Q: What chemical problem does this site on Bacteroidales hemagglutinin pose?

A: Leucines and alanines on its helices offer a nonpolar surface, bordered by loops and polar groups. A binder has to cover that surface without burying a polar group unpartnered.

Q: The target sequence is: MGTYTLIGPMSIGALNKAERLNLLKRFMALMPGTTQGGGGDDGDGEGGSPLSAATEGVPALNISAEQVEQMNTLIDQMSELTMQATSAAETPEMQQLEADRDVAANYIVRRIADYDRLPLATEREAARRLEPVVRPYAGIASLPVSQETEVIRGLAADLAKPDLADDVTTLGLAPYIAEMQRLNEAYAQLAAQRDKERSARTGTPDSKTLAAQAQDLLDDMCALANASSLLEPSDEATTFIREANYLFAQVRTAYKQRSKGTTTADGDAADDTPAPEA

The starting design, a 93-residue minibinder, is: SSQKKLFFLMLQSILYFVKKNPGFIVDAKDKLVEILKSNDVSVEEAEDAFKNAIEKAEKLKFKEKTLEQLKDLLRDVYKEFIESKSDDDDDDD

How do they meet?

A: All structures and outcomes here are computed predictions, not measurements. The binder's first helix lies across target Ala223, Leu224 and Ala227, while its second reaches target Tyr4, Leu230 and Leu231. This is the initial working design.

Q: What comes of changing binder leucine 9 to alanine and tyrosine 16 to asparagine?

A: Predicted binding is sharply reduced. Leu9 lies against target Leu6, and Tyr16 against target Asp220, Ala223 and Leu224, but the candidate has no reliable placement. Lost nonpolar coverage is a plausible cause.

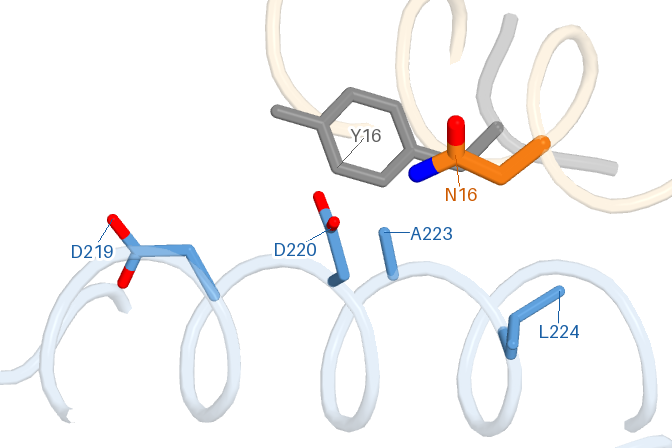
Tyrosine 16 to asparagine near target Asp220, Ala223 and Leu224, with the old side chain gray, the new one orange and target residues blue. The close-ups each come from a single predicted structure, whose polar contacts are dashed; the text counts only contacts that most of the models share.

Q: And binder lysine 31 to arginine?

A: Predicted binding is essentially unchanged. Lysine rests on target Leu231, whereas arginine only grazes Leu230, Leu231 and Pro233. Neither forms a salt bridge, and lysine stays.

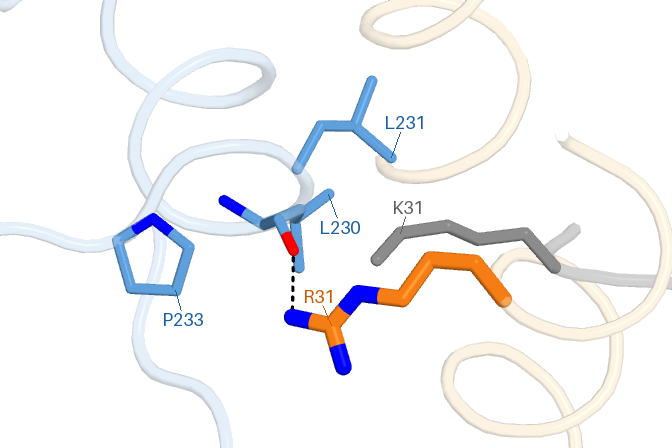
Lysine 31 to arginine near target Leu230, Leu231 and Pro233.

Q: What about binder asparagine 21 to lysine with serine 38 to valine?

A: The modelled interaction gets stronger. In the binder's loop, Asn21 only brushes target Asn62; the longer, positive lysine hydrogen-bonds to it and forms a salt bridge with target Glu232. Val38, like serine, contacts target Tyr4. Their contributions are not separated here, and both enter the working design.

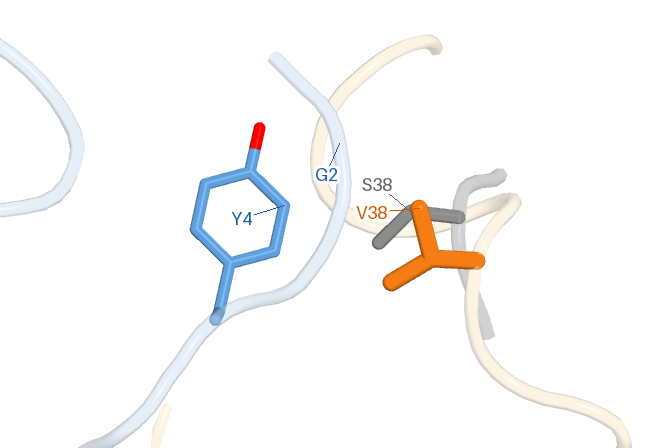
Serine 38 to valine beside target Gly2 and Tyr4.

Q: How does binder valine 18 to phenylalanine fare?

A: It is a better predicted binder and is carried forward. Valine makes no consistent target contact, and phenylalanine only skims Leu231. Binder Ile14 gains contact with that leucine, while binder Lys31 loses it and Ser13 eases off target Asn226. The benefit may be indirect, through repacking.

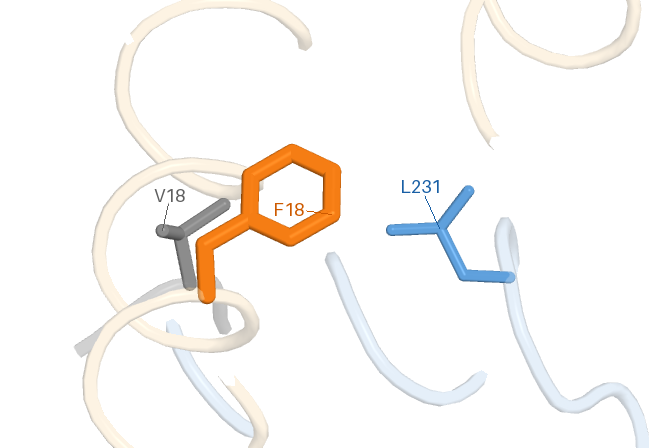
Valine 18 to phenylalanine near target Leu231.

Q: Suppose binder leucine 32 goes to methionine and isoleucine 35 to valine?

A: The predicted effect is negative, so both are dropped. Position 32 loses its faint touch on target Leu231. Val35 still meets target Tyr4 and Leu230, perhaps less snugly with one carbon fewer. Binder Tyr16 also leaves target Leu224, though other contacts form.

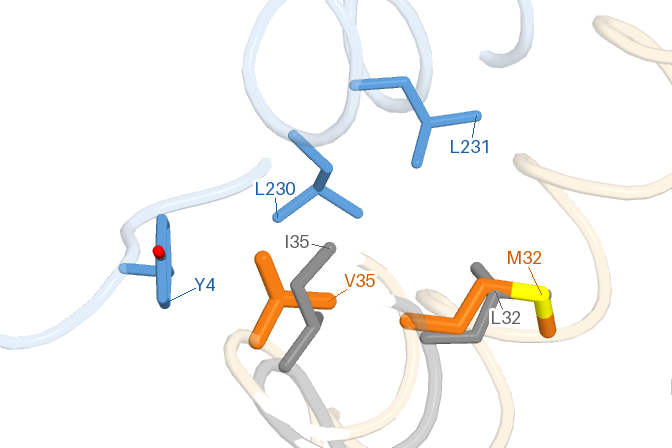
Isoleucine 35 to valine and leucine 32 to methionine near target Tyr4, Leu230 and Leu231.

Q: What happens with binder lysine 21 to histidine and phenylalanine 24 to methionine?

A: The pair is predicted to destabilize the complex and is set aside. Histidine keeps the hydrogen bond to target Asn62 but, being shorter and mostly neutral, loses the salt bridge to Glu232, a likely cost. Either residue at 24 merely grazes that glutamate.

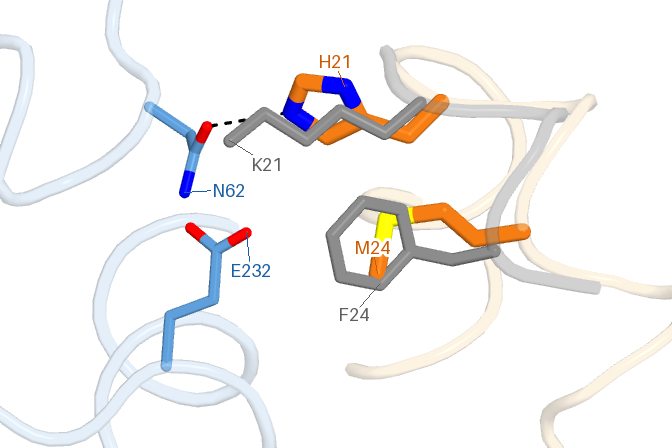
Lysine 21 to histidine and phenylalanine 24 to methionine near target Asn62 and Glu232.

Q: And binder serine 13 to asparagine?

A: This candidate is a much poorer predicted binder. Serine sits against target Ala223 and Ala227; asparagine trades Ala227 for Asn226 without hydrogen-bonding to it. Binder Lys20 also loses a hydrogen bond that it makes to target Gln67 in the working design. An unpartnered amide may fit badly here.

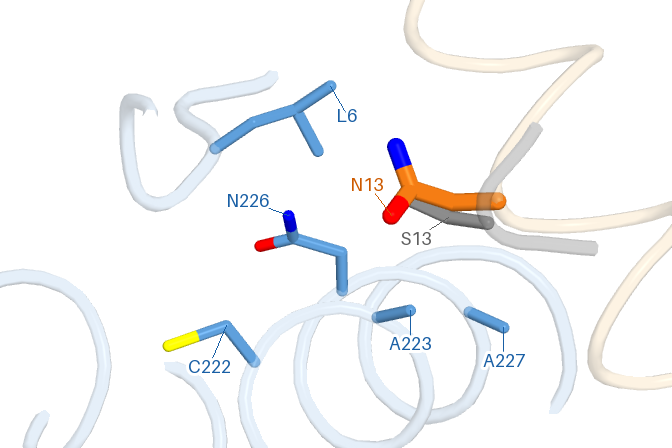
Serine 13 to asparagine near target Ala223, Asn226 and Ala227.

Q: What of binder leucine 9 to valine with lysine 20 to tyrosine?

A: The modelled interaction gets far weaker. Tyrosine preserves lysine's contacts with target Gln67 and Leu224, but the shorter valine gives up firm packing on target Leu6 for glancing contacts. That points toward position 9, without clearing the tyrosine.

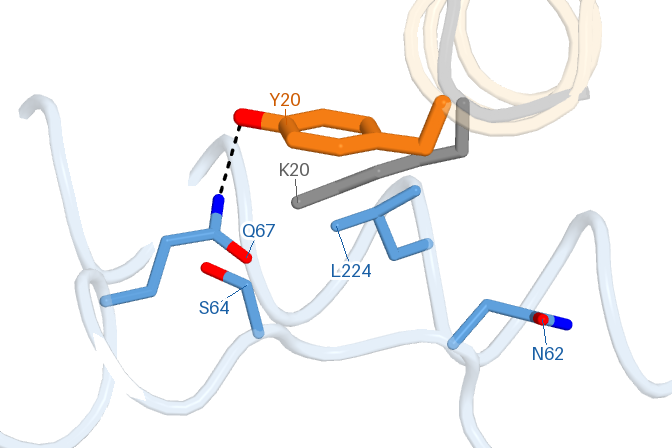
Lysine 20 to tyrosine near target Asn62, Gln67 and Leu224.

Q: How about binder serine 13 to aspartate?

A: The predicted effect is about neutral, and serine stays. Like asparagine, aspartate shifts from target Ala227 to Asn226, but it forms a hydrogen bond there. That may explain why such similarly sized side chains fare so differently.

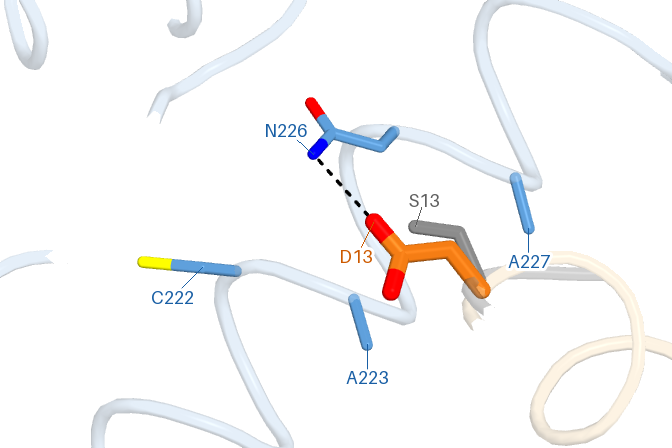
Serine 13 to aspartate near target Ala223, Asn226 and Ala227.

Q: And binder lysine 21 to glycine?

A: The predicted effect is strongly negative, and no dependable binding arrangement emerges. Glycine has no side chain to reach target Asn62 or Glu232, and it may also loosen the loop. This lone substitution supports a real role for the lysine.

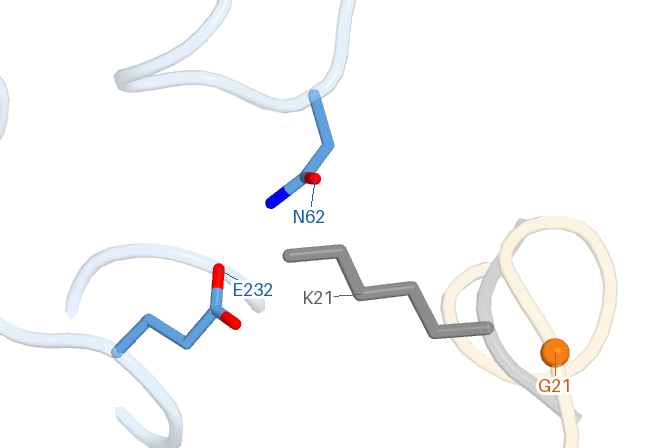
Lysine 21 to glycine, overlaid on the earlier pose, near target Asn62 and Glu232.

Q: What does binder isoleucine 14 to valine do?

A: Predicted binding stays about level. Both branched, nonpolar side chains lean on target Leu231, so the extra carbon seems dispensable. Isoleucine remains.

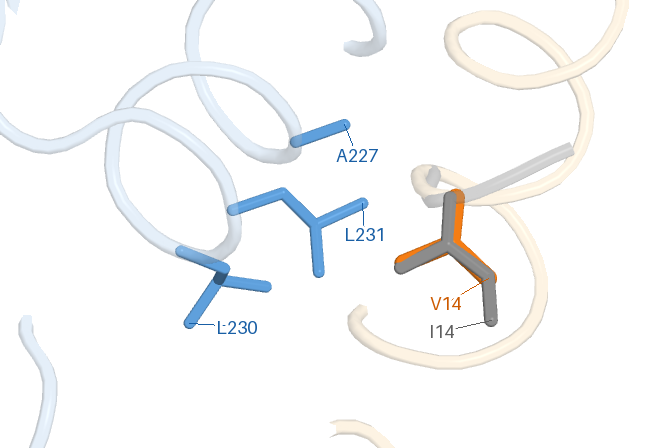
Isoleucine 14 to valine near target Ala227, Leu230 and Leu231.

Q: What about binder leucine 6 to alanine with phenylalanine 17 to tryptophan?

A: They are predicted to destabilize the complex greatly. Alanine scarcely reaches the target's own Leu6, which leucine packs against. The bulkier tryptophan retains target Ala227, Leu231 and Glu232 but loses Asn62. Either substitution could be responsible.

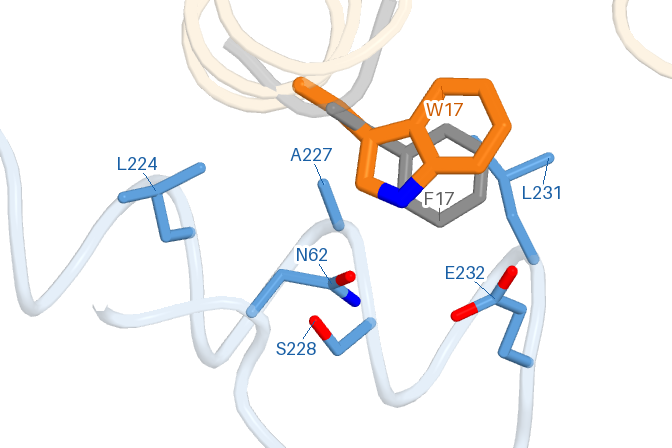
Phenylalanine 17 to tryptophan near target Asn62, Ala227, Leu231 and Glu232.

Q: And binder tyrosine 16 to valine with lysine 20 to glutamine?

A: Predicted binding is improved, and both join the working design. Valine covers target Asp220, Ala223 and Leu224 as tyrosine does, so the ring appears unnecessary. Glutamine keeps target Gln67 and Leu224 and adds a hydrogen bond to the backbone of Asn62, suiting an amide that can both donate and accept. Binder Ser13 now hydrogen-bonds to target Asn226, and binder Ile14 moves from Leu231 to Leu230. The credit belongs to the pair.

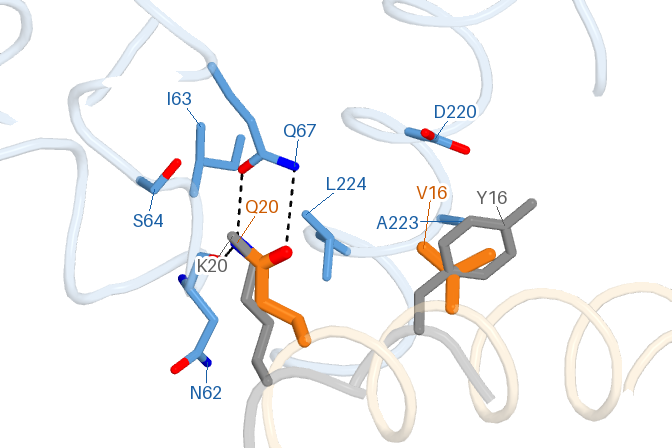
Lysine 20 to glutamine and tyrosine 16 to valine near target Asn62, Gln67, Asp220, Ala223 and Leu224.

Q: What follows from binder serine 13 to isoleucine and glutamine 20 to tryptophan?

A: Predicted binding is greatly reduced, and the candidate cannot be positioned with confidence. Ser13 bonds to target Asn226, and Gln20 to target Asn62 and Gln67. Larger, more hydrophobic replacements probably disrupt those hydrogen bonds and may crowd the interface.

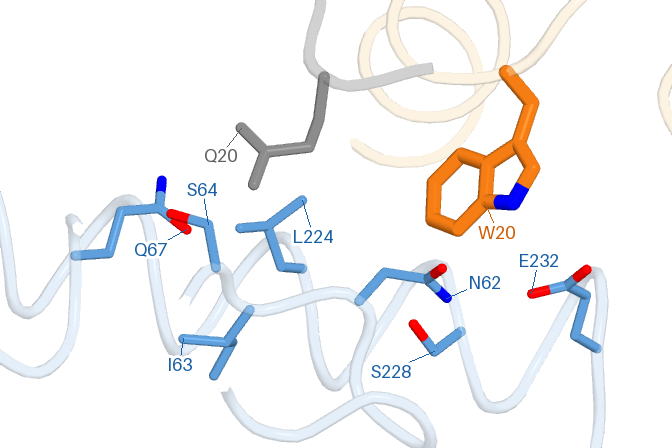
Glutamine 20 to tryptophan, overlaid on the earlier pose, near target Asn62, Gln67 and Leu224.

Q: How does binder leucine 9 to alanine do with isoleucine 35 to methionine?

A: It is a poorer predicted binder. Alanine keeps only slight contact with target Leu6. Methionine holds target Tyr4 and Leu230 but misses Leu231, which isoleucine now reaches, and binder Ile14 loses Leu230. Thinner nonpolar packing probably accounts for the drop.

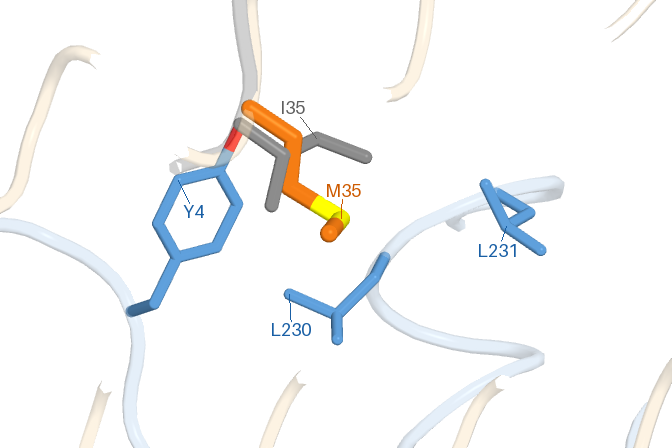
Isoleucine 35 to methionine near target Tyr4, Leu230 and Leu231.

Q: And binder valine 38 to histidine?

A: The modelled interaction is about as strong as before. Histidine leaves target Tyr4 and brushes Met1 and Gly2, while binder Met10 picks up target Leu6. This position seems tolerant, and valine stays.

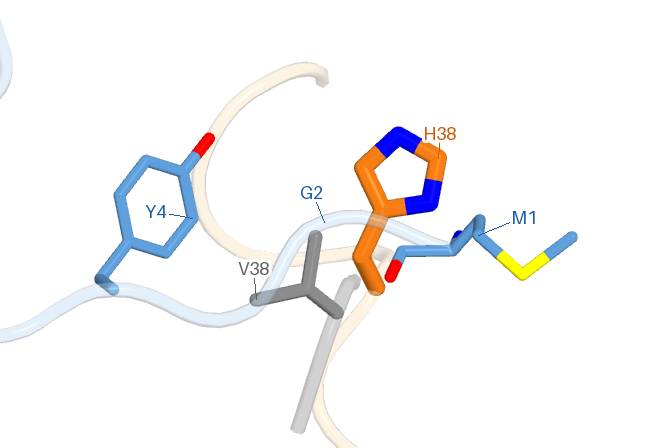
Valine 38 to histidine near target Met1, Gly2 and Tyr4.

Q: Which design is best overall?

A: The working design carrying Val16, Phe18, Gln20, Lys21 and Val38 is a far better predicted binder than the start, with a confidently modelled interface. Its sequence is: SSQKKLFFLMLQSILVFFKQKPGFIVDAKDKLVEILKVNDVSVEEAEDAFKNAIEKAEKLKFKEKTLEQLKDLLRDVYKEFIESKSDDDDDDD

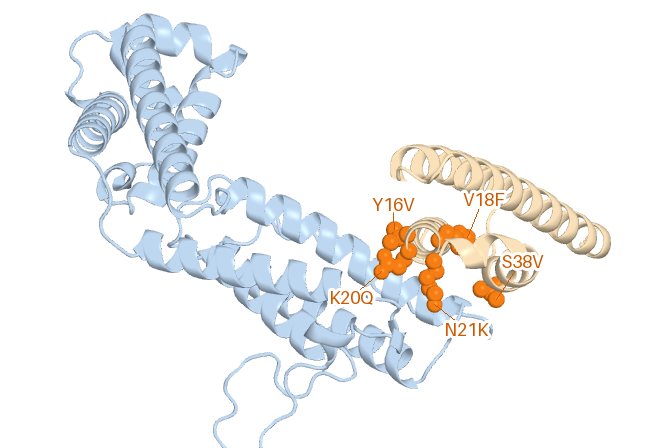
The final complex, with the target pale blue, the binder pale orange and side chains that differ from the start as orange spheres.

Q: What does this target want from a binder?

A: The predictions favor a nonpolar core with hydrogen bonds around it. Binder Leu6 and Leu9 cover target Leu6; Met10 and Ile35 cover target Tyr4 and Leu230; and Val16 and Phe17 cover the helix from target Asp220 to Leu231. Phenylalanine at binder position 18 helps, perhaps indirectly.

For polar contacts, they favor a small partner for target Asn226 at binder position 13, glutamine at 20 for target Asn62 and Gln67, and lysine at 21 for target Asn62 and Glu232. Binder positions 14, 31 and 38 tolerate the alternatives tried.

The clearest things to avoid are asparagine at 13 and glycine at 21. Shortening Leu6 or Leu9, replacing Ile35, making position 16 small and polar, or putting larger rings at 17 or 20 also accompanies weaker predicted binding, though that evidence comes only from paired substitutions.